Researcher: The target is a bacterial putative pterin-4-alpha-carbinolamine dehydratase: MVGRRGQEGAMAADEDTIEPPHGWELTGDRLHRELEFADFTEAFAFMTRVAAEAERMDHHPDWSNSYNTVTIDLVSHDAGGLTSRDQALAEAINSLVDAPDDV

The starting nanobody, numbered sequentially along its chain, is: QVQLQESGGGLVQPGGSLRLSCAASGRTLSIIKMGWFRQAPGKGREFVASIILVLGITDYTDSVKGRFTISRDNAKNTMYLQMNNLKPEDTATYYCARRRLGARTRGEEGYDHWGQGTQVTVSS

Folding the sequences together gives this model.
Amino acid sequence: MVGRRGQEGAMAADEDTIEPPHGWELTGDRLHRELEFADFTEAFAFMTRVAAEAERMDHHPDWSNSYNTVTIDLVSHDAGGLTSRDQALAEAINSLVDAPDDV
Amino acid sequence: QVQLQESGGGLVQPGGSLRLSCAASGRTLSIIKMGWFRQAPGKGREFVASIILVLGITDYTDSVKGRFTISRDNAKNTMYLQMNNLKPEDTATYYCARRRLGARTRGEEGYDHWGQGTQVTVSS
């Protein structure tokens, strides 16, 4: 009997056209970004803004902070990979980091 | 994407008070830290005060400590500078600006979006 295809992994396959948003790296089925700030208070203020967006979207990063560095990984654990929610949060984070190339 | 507009300048006598406002519009969520600068005629822009908007953490140049208070109303996207006990040497055009993320100095080169300025004149 040929078994049915389309287990929970099919949802991850439906998202395989996701391009990493600007500033993000596709690493091990995750969107990865490292950000460096001037000091701890700037980094934590940034994380506070991200936390508000994550809660609004009900989608939360796997992240860490060491002094002035914030390391962020986005993945949809319930899907075992990337979904449009990861892309949306990455884009929301990009909006907070207004990185104009004004030189 | 970010626009800043100062208001509240004017002419006051020595010892008087003024309150400056800086209204932000556009991509206001990108604004993590803001500052006030001032520029007297023939001089460069001098750092006055800064605030981390979401945390309320402040910094001041020595000559204004105890006289000036920076604050904000995050719901209105507005930063304020309360200036008390004004002196003739406080006479300047005052500017608000958004801090460039990652900037390491207090100087104007660490800021990337500026308002048009508001004049404060402390009369002799």

Modeller: All structures and binding effects here are predictions, not measurements.

Researcher: Is S30K, in the binder's CDR1, predicted to improve on the starting sequence?

Modeller: No, it is a step backward. S30 only grazes target S95 and L96, and with lysine there is no reliable pose. So light a contact doesn't explain the loss.

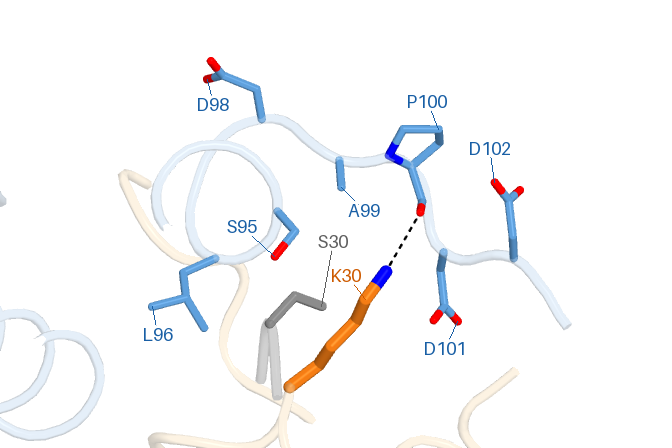
S30K near target S95 and L96, with the old side chain gray, the new one orange and target residues blue. Here and below, any dashes link polar atoms that lie close in one sampled model; only those that persist from model to model count as bonds in the text.

Researcher: If we make S30D, do we lose affinity?

Modeller: Yes, predicted affinity falls, again without a dependable pose. Both charges fare worse than serine, so this spot may prefer a small, neutral residue.

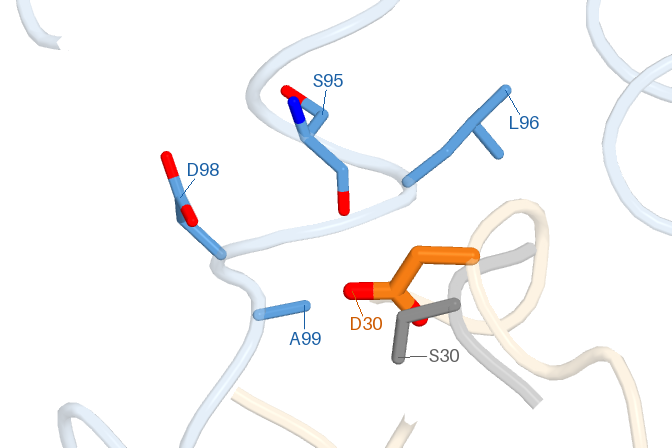
S30D beside target S95, L96, D98 and A99.

Researcher: Is L55A, in CDR2, likely to make the binder stickier?

Modeller: No, likely far less sticky. L55 rests against F44 and A45 on a target helix. The variant can't be placed with confidence, but alanine is probably too short to cover that hydrophobic patch.

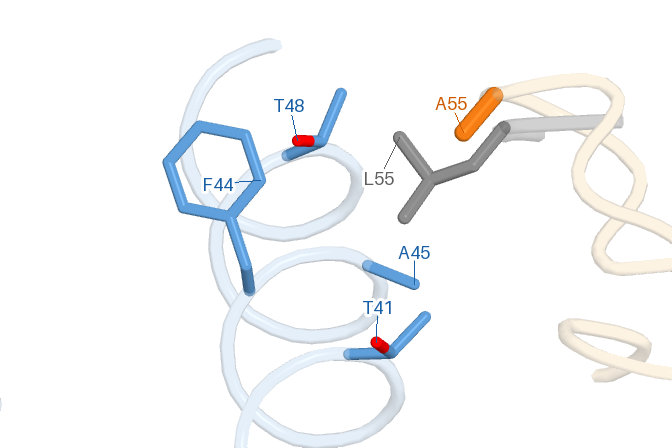
L55A with target T41, F44, A45 and T48.

Researcher: Does L101S, in CDR3, give better affinity than the parent sequence?

Modeller: No, poorer predicted affinity. L101 lies against target E42 and V97. A small, polar serine presumably gives up that packing, though its pose is uncertain.

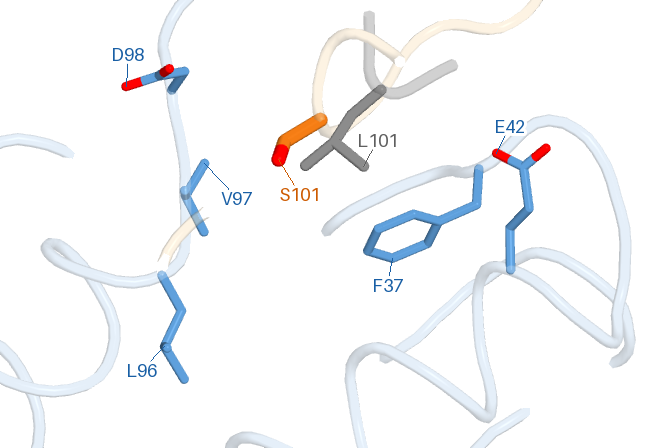
L101S among target F37, E42, V97 and D98.

Researcher: What's the binding outcome of V54L, in CDR2?

Modeller: A predicted reduction. V54 fits against target A45 and T48. Leucine yields no trustworthy pose; it is just as hydrophobic, so its greater length or different branching may be the trouble.

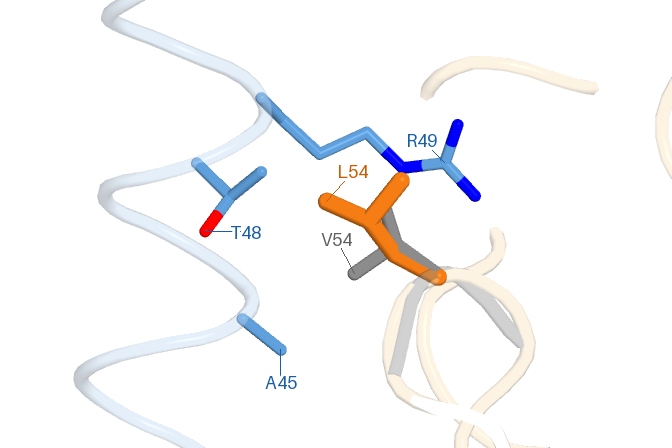
V54L laid onto the earlier pose, by target A45, T48 and R49.

Researcher: Does the I31V variant, in CDR1, still hold onto the target as well as before?

Modeller: Yes, about as well in the prediction. Binder residue 31 hydrogen-bonds to target R49 through its backbone, which valine does too. Elsewhere, binder K33 and R99 gain salt bridges to target E42, while V54, L101 and G102 lose contacts. The starting design remains the parent sequence.

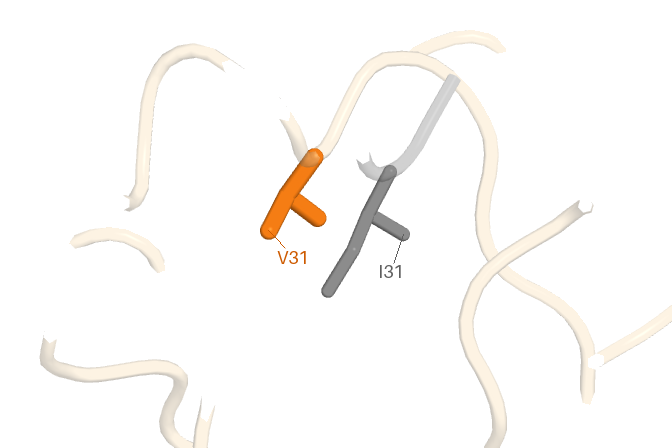
I31V, with no target residue close enough to be drawn.

Researcher: Is D112L, in CDR3, predicted to improve on the parent sequence?

Modeller: Yes, it is an improvement. Binder D112 sits close to target D102, negative against negative. Leucine packs against that residue instead, and relieving the repulsion probably helps. Binder R27 also gains a hydrogen bond to the target's V97 backbone, and the L101 backbone gains one to target D98. The swap is carried forward.

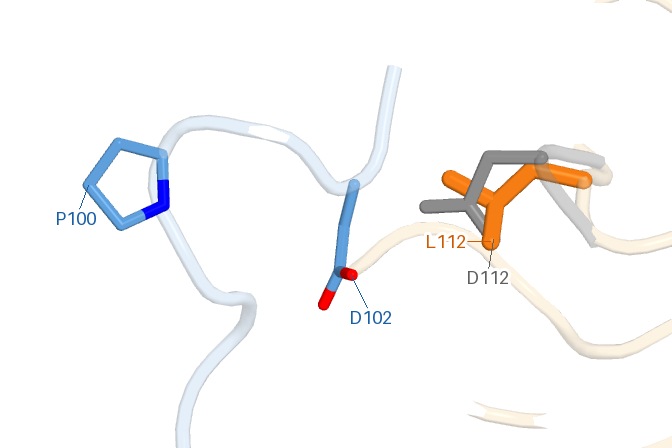
D112L next to target P100 and D102.

Researcher: If we make I31E, do we lose affinity?

Modeller: Yes, predicted affinity falls sharply, and no convincing pose emerges. The backbone bond to target R49 doesn't explain this, since glutamate could make it too. With valine tolerated, the position may need a nonpolar side chain, perhaps to shape the loop.

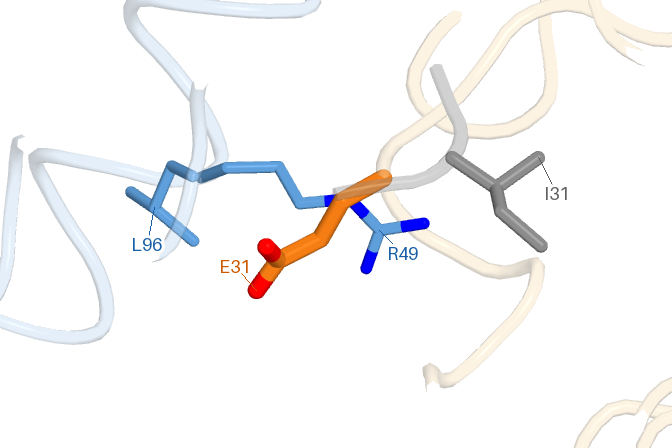
I31E laid onto the earlier pose, near target R49 and L96.

Researcher: Is I52Q, in CDR2, likely to make the binder stickier?

Modeller: Yes, likely stickier. In the parent sequence, I52 only brushes target T41 and A45. Glutamine's amide reaches the T41 backbone with a hydrogen bond, which isoleucine's side chain cannot offer and which may account for the gain. Binder L55 trades target A45 for T41, R104 settles against target A38, and I32 loses touch with target R49. Q52 joins the parent sequence.

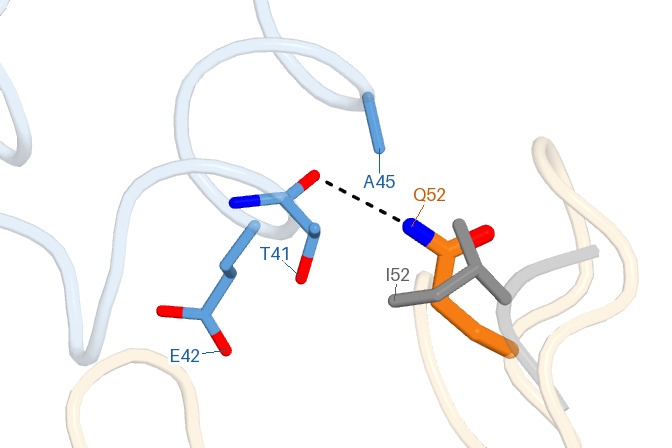
I52Q with target T41, E42 and A45.

Researcher: Does V54Y+L101D give better affinity than the parent sequence?

Modeller: No, poorer predicted affinity, in a different pose. Binder residue 54 leaves target A45, T48 and R49 for H22 and G23. Residue 101 leaves target E42, V97 and D98, forming a salt bridge with R33, hydrogen bonds with E36 and packing with L35 and F37. Bulk at 54 or an acid among acids at 101 could disfavor the original pose, but this trial can't separate them.

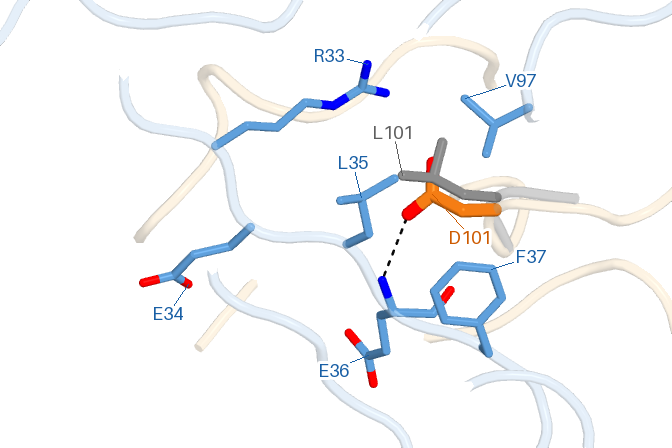
L101D with target R33, L35, E36 and F37, the old binder laid onto the new pose.

Researcher: What's the binding outcome of I32Y+L101I, in CDR1 and CDR3?

Modeller: A predicted improvement. I32 touches target E42, A45 and F46. Tyrosine keeps A45 and F46, extends to R49 and L96, and hydrogen-bonds to the L96 backbone, bridging two target helices. I101 exchanges target E42 for F37 while keeping V97 and the backbone bond to D98. Binder Q52 loses its hydrogen bond and I57 its packing, both with target T41. Neither swap can take the credit alone, and both are carried forward.

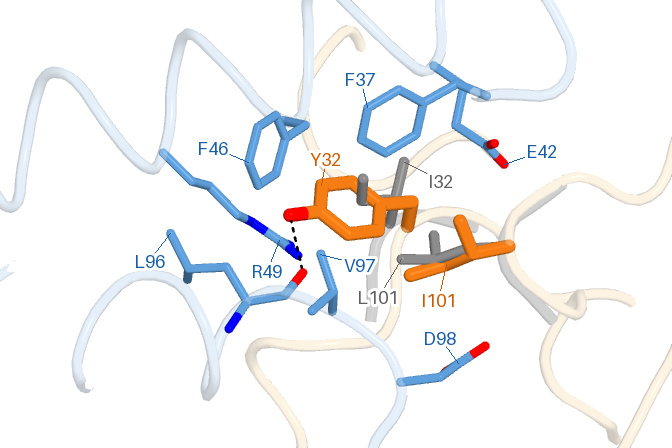
I32Y+L101I among target F37, F46, R49, L96, V97 and D98.

Researcher: Does the Y32F variant still hold on as well as before?

Modeller: No, it is predicted to hold on far less well. The ring still lies against target A45, F46 and R49, but both the packing and the hydrogen bond with L96 disappear. Binder R104 also loses its bond to the target's A38 backbone. Only a hydroxyl is removed, so that group appears to be an important anchor.

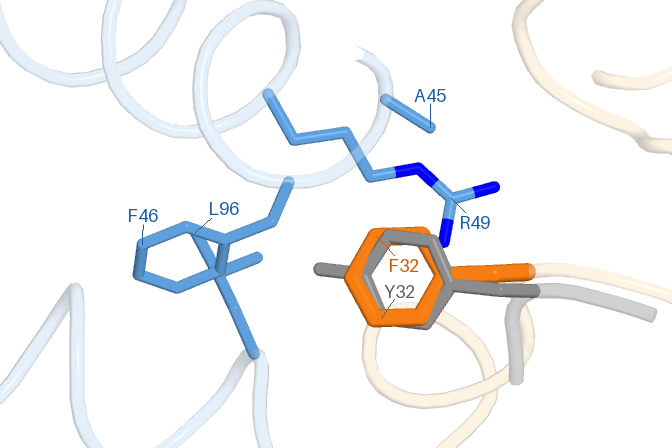
Y32F with target A45, F46, R49 and L96.

Researcher: Is L53Y, in CDR2, predicted to improve on the parent sequence?

Modeller: No, it is a large step backward. L53 makes only glancing contact with target R49, and the variant has no reliable pose. The contacts leave the drop unexplained, although the ring might crowd the binder's own loops.

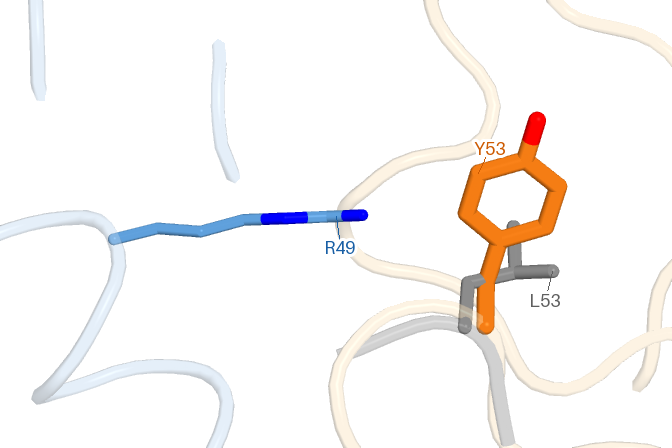
L53Y laid onto the earlier pose, near target R49.

Researcher: If we make Y32H, do we lose affinity?

Modeller: Yes, predicted affinity falls steeply, and the pose shifts. Histidine abandons tyrosine's site to hydrogen-bond with target D102, while binder I31 moves against target A45, F46 and R49. Binder R27 loses its bonds to the target's N94 and V97 backbones, and L29 comes off target L96. Like phenylalanine, histidine probably lacks the reach and the hydroxyl to tie down L96.

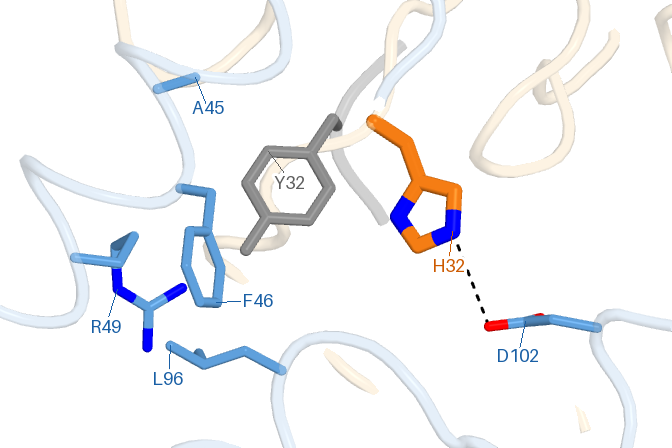
Y32H with target A45, F46, R49, L96 and D102.

Researcher: Is L29P+I57L, in CDR1 and CDR2, likely to make the binder stickier?

Modeller: No, likely much less sticky, with no dependable pose. L29 leans on target L96 and bonds to target R49 through its backbone, whereas I57 only skims target T41. Proline restricts the backbone and could disturb both kinds of contact at 29, but neither swap is tested alone.

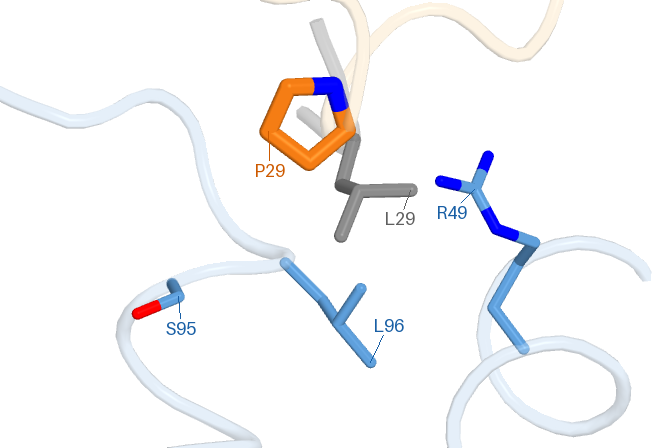
L29P near target R49, S95 and L96.

Researcher: Does G102R, in CDR3, give better affinity than the parent sequence?

Modeller: No, far poorer predicted affinity. The backbone of binder G102 hydrogen-bonds to target E42. Arginine might seem to suit that acid, yet the variant can't be placed confidently. The loop may need glycine's small size or flexibility.

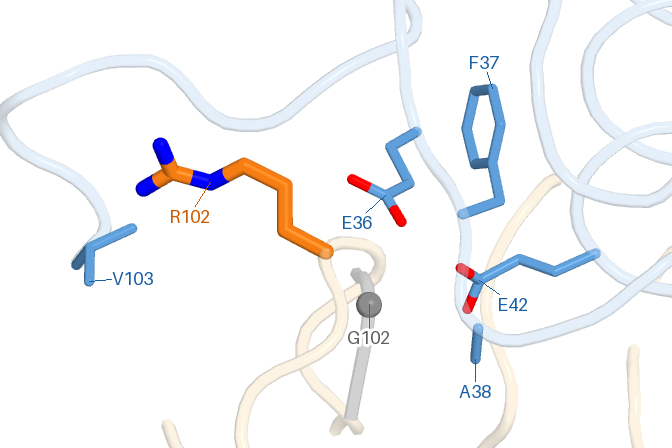
G102R laid onto the earlier pose, near target E36, F37, A38 and E42.

Researcher: Which design comes out best?

Modeller: The one carrying I32Y+I52Q+L101I+D112L, predicted to bind far better than the start, with a confidently modelled interface: QVQLQESGGGLVQPGGSLRLSCAASGRTLSIYKMGWFRQAPGKGREFVASIQLVLGITDYTDSVKGRFTISRDNAKNTMYLQMNNLKPEDTATYYCARRRIGARTRGEEGYLHWGQGTQVTVSS

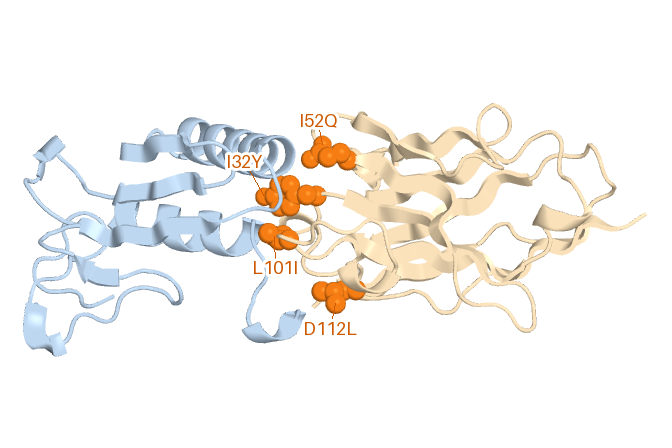
The final complex, with the target pale blue, the binder pale orange and side chains that differ from the start as orange spheres.

Researcher: What does this target want from a binder?

Modeller: The predictions favor close packing along the target helix from T41 to R49, joined to hydrogen bonds with the target's backbone from N94 to V97. Binder Y32 links the two, and neither phenylalanine nor histidine substitutes for it. Around it, they favor small, neutral S30, nonpolar residue 31, compact V54, leucine at 53 and 55, and glutamine at 52, although its hydrogen bond doesn't persist. The backbones of binder L29 and I31 hold target R49.

In CDR3, they favor a branched hydrophobic residue at 101 against target V97, and glycine at 102 beside target E42. The target's acidic tail pairs with arginines, binder R98 with D98 and binder R27 with D102, and prefers leucine to aspartate at binder 112.

The predictions argue against an acid facing that tail, charge at binder 30, glutamate at 31, trimming L55 or residue 101, and added bulk at 53, 54 or 102.